Target, a DUF4362 domain-containing protein from Clostridia: MIVKCLDDTLCSTLTVNKEYNVIEEAPEYYVIIDDKNNETICRKSRFSIIEDGDLTKKAKATINELNYQLENEAKDIKQFSIRKNSKGEIKEISIKFKFN

Starting nanobody: QVQLQESGGGLVQAGGSLRLSCTTSGFIDPSDAMSWFRQAPGEEREFVGEIHLDVDLIRYADSVKGRFTISRDNAKNTFYLQMNSLKTEDTAVYYCARREGVSLRRITLSNYDPWGQGTQVTVSS

Structure prediction before any mutation:
Amino acid sequence: MIVKCLDDTLCSTLTVNKEYNVIEEAPEYYVIIDDKNNETICRKSRFSIIEDGDLTKKAKATINELNYQLENEAKDIKQFSIRKNSKGEIKEISIKFKFN
Amino acid sequence: QVQLQESGGGLVQAGGSLRLSCTTSGFIDPSDAMSWFRQAPGEEREFVGEIHLDVDLIRYADSVKGRFTISRDNAKNTFYLQMNSLKTEDTAVYYCARREGVSLRRITLSNYDPWGQGTQVTVSS
Repeated sequence: MIVKCLDDTLCSTLTVNKEYNVIEEAPEYYVIIDDKNNETICRKSRFSIIEDGDLTKKAKATINELNYQLENEAKDIKQFSIRKNSKGEIKEISIKFKFN
Repeated sequence: QVQLQESGGGLVQAGGSLRLSCTTSGFIDPSDAMSWFRQAPGEEREFVGEIHLDVDLIRYADSVKGRFTISRDNAKNTFYLQMNSLKTEDTAVYYCARREGVSLRRITLSNYDPWGQGTQVTVSS
């Protein structure tokens, strides 16, 4: 789990907007690897959680917007490519448009 | 440079109570921990307990759980060790120390800087 520091008040080992790996989570605190590369106990209120689910939601919204644009606007696709693994699962989609 | 000074040691009868103080010369970073150690003659320094400052998370050695209590007063830059139900085996020099960085897995004496000078606690039968 990765968290983003929002509050480094009085703490010299944290930096606002920096992301930190959470080693352990308890009800009131995280254990993180700090700026000095030490495990340290920090109150949860210093951070916001960065979730993979947020990326999925953003990806779905972007796909919906793209579909709307392709259906309703004359957009020329310059490049379209898909990379797949050996099982046929999609690993990467790339779309480039003709306009600058 | 932060300096630590213990006080409140003395002679007490078994079953009695004593409160130790550790006064710091200045602010201690919330990312640090403050710890109490003790050392009996001919023994190695033994962990007693510590407080992690960002959340006031407190841990104790098994030998003192339920009898000793750590607290702090930020306005006075002071940390306390309240010792109750004292036993003769609690006789030792008690030290406070600061630990920079809070590794929960391996704690060595070299991780502590600075140390106080120590205060003697003697528990008589």

The site spans the target's Thr9 to Thr13 loop, its Asn38 to Arg43 strand, and neighbours including Tyr29, Lys36 and Arg46. Numbering is sequential along each chain, and residues belong to the binder unless marked as the target's. All structures and binding outcomes here are computed, not measured.

## Trial 1

Problem: Ser31 in CDR1 hydrogen-bonds to target Thr13 and Thr40, while Gly101 in CDR3 grazes the strand. Is S31Y+G101N an upgrade or a downgrade?

Solution: A predicted downgrade. No reliable pose emerges, perhaps because the larger side chains lack room.

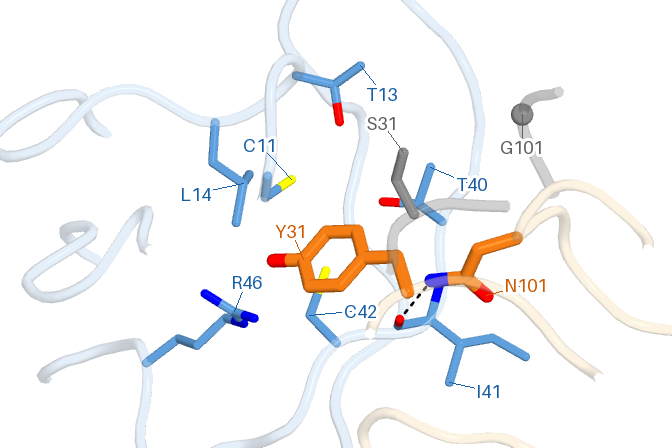
S31Y+G101N near target Thr13 and Thr40, with old side chains gray, new ones orange and target residues blue. Dashes in these pictures mark polar contacts in a single prediction; the description keeps to bonds found in a majority of the models.

## Trial 2

Problem: Pro30 touches target Leu10. In CDR2, Val55 and Leu57 cover target Tyr29. Would P30G+V55L+L57E strengthen binding?

Solution: No, it is predicted to weaken. The pose is uncertain, but a looser CDR1 or a charge against the aromatic ring could be responsible.

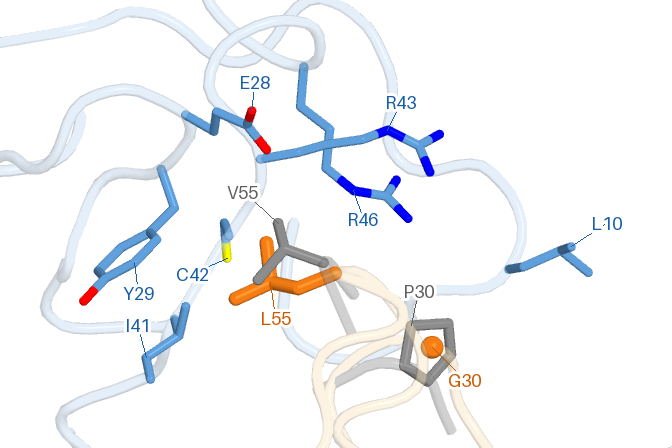
P30G+V55L near target Leu10, Tyr29 and Arg43.

## Trial 3

Problem: Leu104 in CDR3 rests against target Ile41. Should we worry that L104R might wreck binding?

Solution: No, it is expected to enhance it. Arg104 forms a salt bridge with target Glu39, which Val102 now also touches. Charge pairing probably explains the gain, and this variant becomes the current lead.

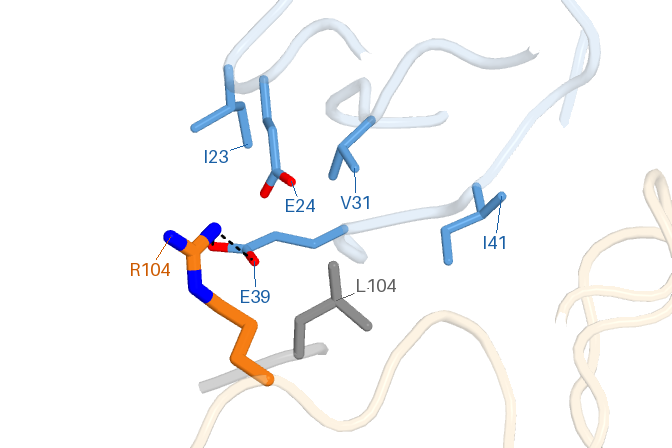
L104R near target Glu24, Glu39 and Ile41.

## Trial 4

Problem: Glu100 in CDR3 pairs with target Lys36 and hydrogen-bonds to target Asn38. Is E100W a step up or down?

Solution: A predicted step down. Trp100 finds no stable partner, and Ser31 loses its bond to target Thr13. In this setting, the ring apparently fails to repay the lost polar contacts.

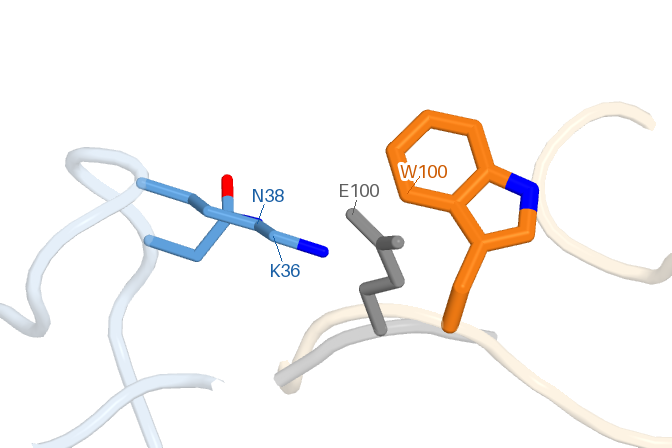
E100W near target Lys36 and Asn38.

## Trial 5

Problem: His52 in CDR2 touches target Ile41, while Glu100 and Arg104 pair with target Lys36 and Glu39. Would H52P+E100R+R104L tighten binding?

Solution: No, predicted binding is far weaker, with no dependable pose. Both salt-bridging residues are replaced and proline may distort CDR2, but these effects cannot be separated.

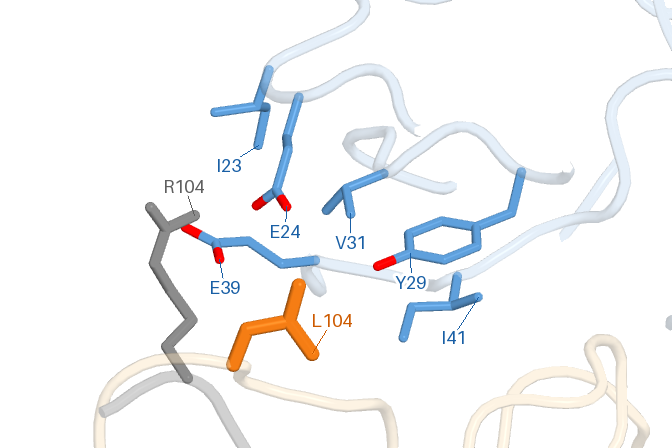
R104L, overlaid on the earlier pose, near target Glu39 and Ile41.

## Trial 6

Problem: Ser31, Leu57 and Arg104 meet target Thr13, Tyr29 and Glu39, respectively. Is S31R+L57Y+R104N cause for worry?

Solution: Yes, binding is predicted to worsen sharply. The binder cannot be placed reliably; crowding and the loss of charge at 104 are plausible causes.

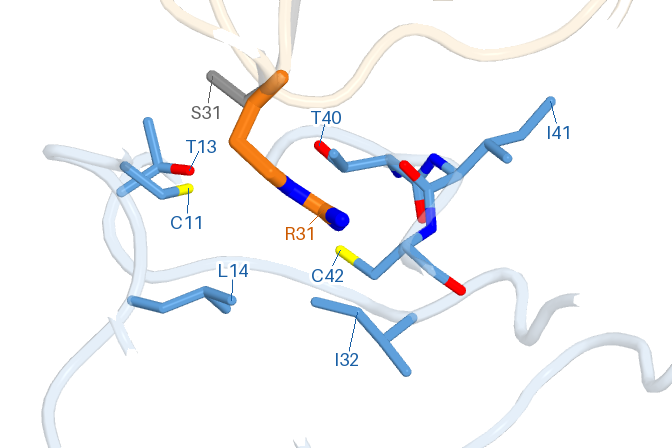
S31R, overlaid on the earlier pose, near target Thr13 and Thr40.

## Trial 7

Problem: Val102 lies along target Glu39, Thr40 and Ile41, with a backbone hydrogen bond to the first. Is V102N an upgrade or a downgrade?

Solution: A computed downgrade. Asn102 keeps the backbone bond but loses the packing, although Ser103 now reaches target Ile41. A compact, branched side chain seems to fit this strand better.

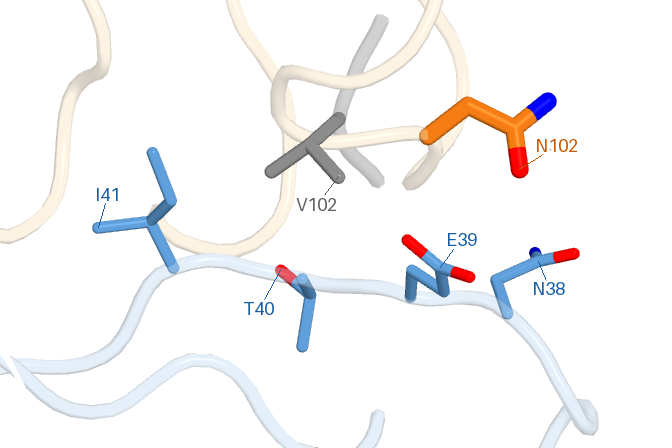
V102N beside target Glu39, Thr40 and Ile41.

## Trial 8

Problem: Ser31 bonds to target Thr13, and Asp54 in CDR2 forms salt bridges with target Arg43 and Arg46. Would S31K+D54S strengthen binding?

Solution: No, it is predicted to weaken greatly, leaving the pose unresolved. Removing the acid from two arginines is probably costly, though Lys31 may share the blame.

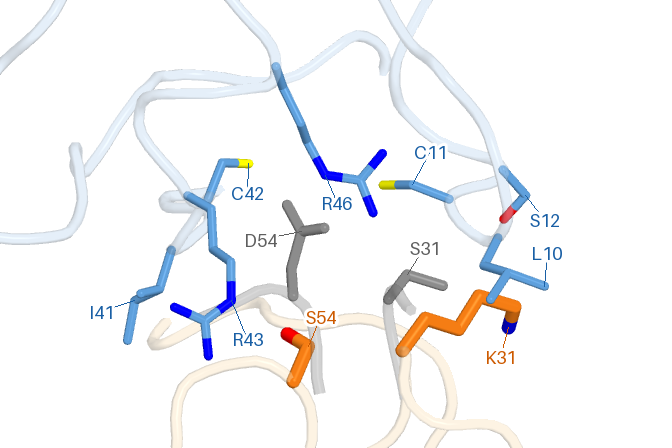
S31K+D54S near target Ser12, Arg43 and Arg46.

## Trial 9

Problem: Phe27 in CDR1 touches target Leu10, Glu100 pairs with target Lys36, and Val102 lines the strand. Should F27L+E100A+V102H worry us?

Solution: Yes, binding is predicted to worsen. No trustworthy pose results, possibly because CDR3 gives up both a charge pair and a snug fit.

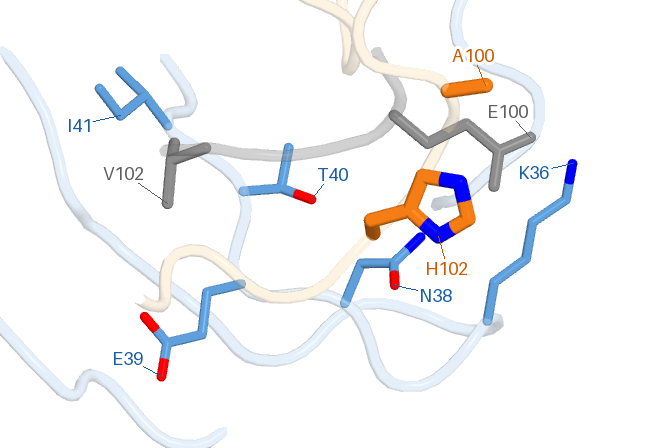
E100A+V102H, overlaid on the earlier pose, near target Lys36 and Glu39.

## Trial 10

Problem: Pro30 leans on target Leu10, while Ile58 in CDR2 makes no lasting contact. Is P30L+I58T a step up or down?

Solution: A predicted step up, and both mutations join the current lead. Leu30 keeps the packing and adds a backbone hydrogen bond to target Leu10, while Asp29 settles against target Ser12. Leucine has the backbone NH that proline lacks, which may help. Thr58 has no steady partner, but could contribute indirectly.

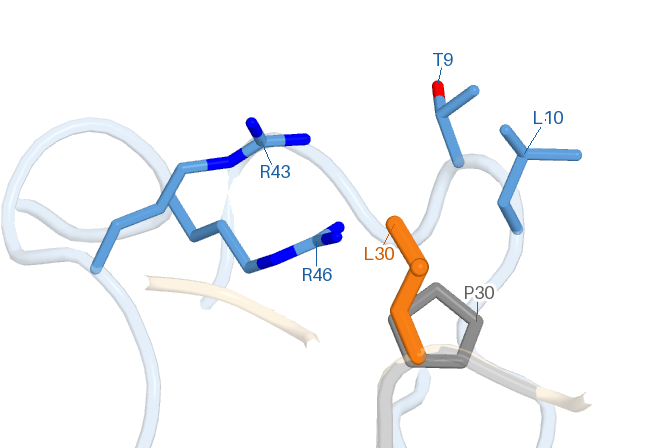
P30L near target Thr9 and Leu10, with the old binder overlaid on the new pose.

## Trial 11

Problem: Leu30 holds target Leu10, and Asp54 bridges target Arg43 and Arg46. Would L30Y+D54R make binding stronger?

Solution: No, modelled binding is far weaker, with no clear pose. Arg54 would likely repel the target's arginines, and the bulk of Tyr30 may also hurt.

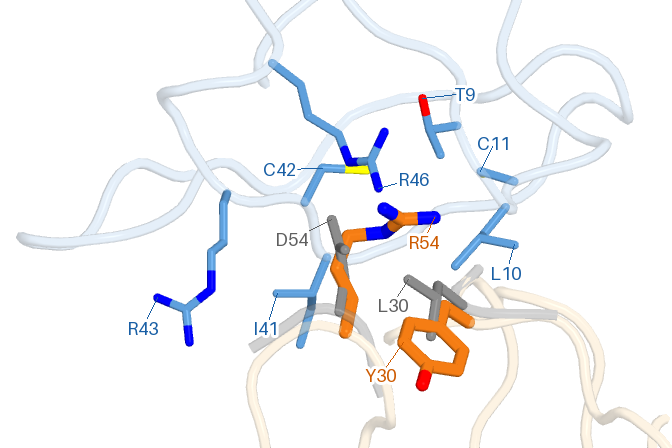
L30Y+D54R near target Leu10, Arg43 and Arg46.

## Trial 12

Problem: Phe27 sits against target Leu10. Should we fear that F27V wrecks binding?

Solution: No, predicted binding stays about the same. Val27 loses the contact, suggesting that it matters little. The current lead keeps Phe27.

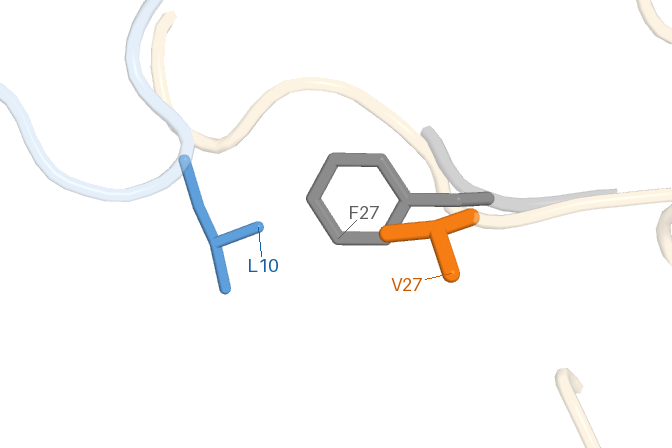
F27V near target Leu10.

## Trial 13

Problem: Ser31 bonds to target Thr13, Gly101 skims the strand, and Arg105 in CDR3 brushes target Glu73. Is S31L+G101L+R105L an upgrade or a downgrade?

Solution: A large predicted downgrade. Leu31 reaches target Cys11, Leu14 and Thr40, but the other new leucines make little or no contact. Glu100 loses its salt bridge and Val102 its backbone bond, suggesting that added bulk dislodges CDR3.

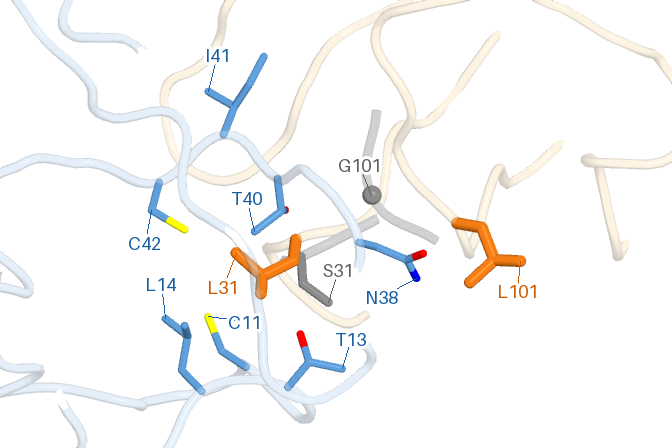
S31L+G101L near target Cys11, Leu14, Asn38 and Thr40.

## Trial 14

Problem: Asp32 in CDR1 has no stable contact with the target. Would D32N strengthen binding?

Solution: Yes, it is predicted to get stronger, and the current lead adopts the mutation. Asn32 has no steady partner either, so contacts do not explain the gain.

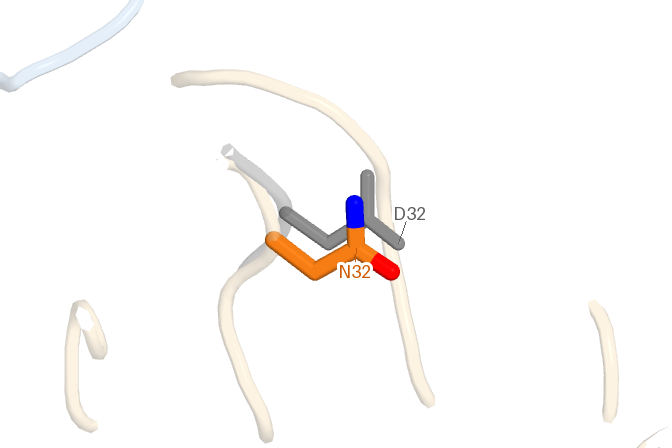
D32N, with no target residue close enough to draw.

## Trial 15

Problem: Glu100 engages target Lys36 and Asn38, Val102 lines the strand, and Asn111 in CDR3 makes no lasting contact. Is E100W+V102T+N111D cause for concern?

Solution: No, binding is expected to improve, and all three enter the current lead. Trp100 lies against target Thr13 and Lys36. Thr102, branched like valine, keeps the backbone bond and touches target Glu39 and Ile41, while Asp111 finds no partner. Ser31 gains a hydrogen bond to target Thr13, and Arg105 a salt bridge to target Glu39. Since E100W alone loses in trial 4, its value seems to depend on the surrounding sequence.

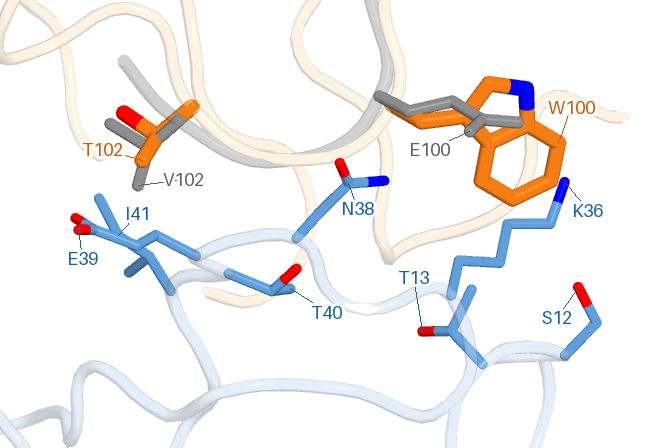
E100W+V102T near target Thr13, Lys36, Glu39 and Ile41.

## Trial 16

Problem: Gly101 lightly brushes target Asn38 to Thr40. Is G101Y an upgrade or a downgrade?

Solution: A large computed downgrade. Tyr101 meets target Asn38, but Ser31, Trp100 and Thr102 each lose an interaction. Glycine's small size or backbone freedom probably lets the loop sit close.

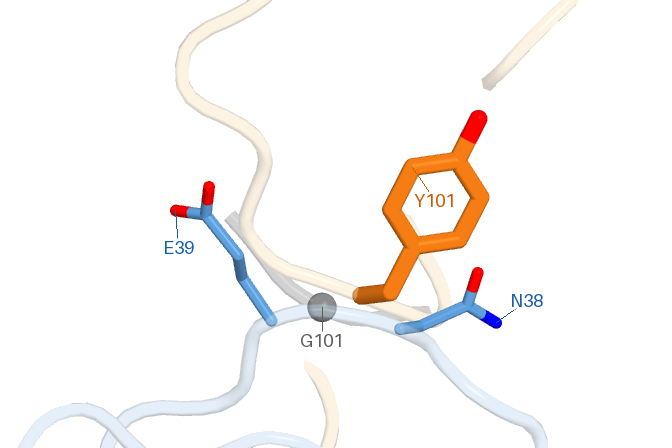
G101Y near target Asn38 and Glu39, with the old binder overlaid on the new pose.

## Trial 17

Problem: Trp100 spans target Thr13 and Lys36. Would W100L tighten binding?

Solution: No, it is predicted to weaken. Leu100 only grazes target Asn38, and the Ser31 hydrogen bond and Arg105 salt bridge disappear. Leucine offers neither tryptophan's broad surface nor glutamate's charge, which may explain the loss.

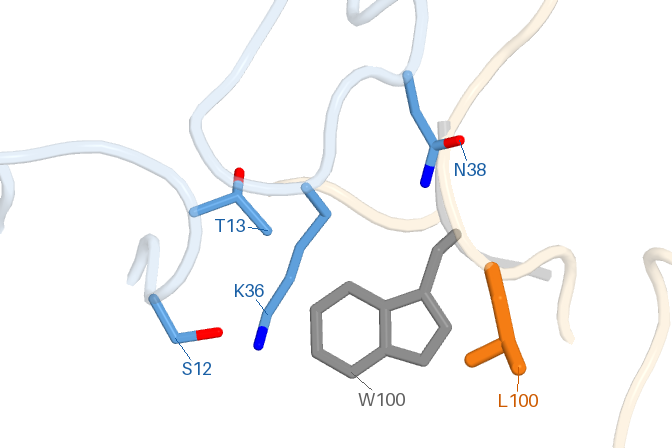
W100L near target Thr13, Lys36 and Asn38.

## What the target wants

The best design comes from trial 15 and carries P30L+D32N+I58T+E100W+V102T+L104R+N111D. It is predicted to bind far better than the start, with a confidently modelled interface.

Final sequence: QVQLQESGGGLVQAGGSLRLSCTTSGFIDLSNAMSWFRQAPGEEREFVGEIHLDVDLTRYADSVKGRFTISRDNAKNTFYLQMNSLKTEDTAVYYCARRWGTSRRRITLSDYDPWGQGTQVTVSS

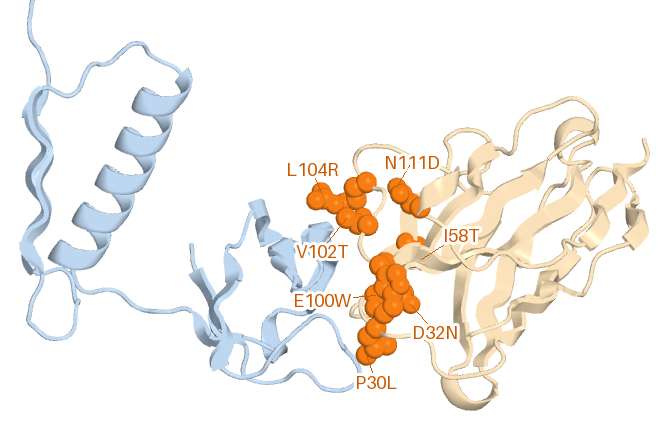
The final complex, with the target pale blue, the binder pale orange and side chains that differ from the start as orange spheres.

The predictions favor complementary charges: Asp54 facing target Arg43 and Arg46, and arginines at 104 and 105, which in the final model pair with target Glu24 and Glu39, respectively. They also favor backbone hydrogen bonds supported by packing, from leucine at 30 and valine or threonine at 102. His52, Val55 and Leu57 cover target Tyr29 and Ile41, though none is tested alone. Position 100 suits glutamate or, in the final sequence, tryptophan.

The predictions disfavor bulk at 101 and asparagine at 102. Every variant that enlarges Ser31 or replaces Asp54 also fares worse, always alongside other mutations, so the safer choices are a small polar residue at 31 and an acid at 54.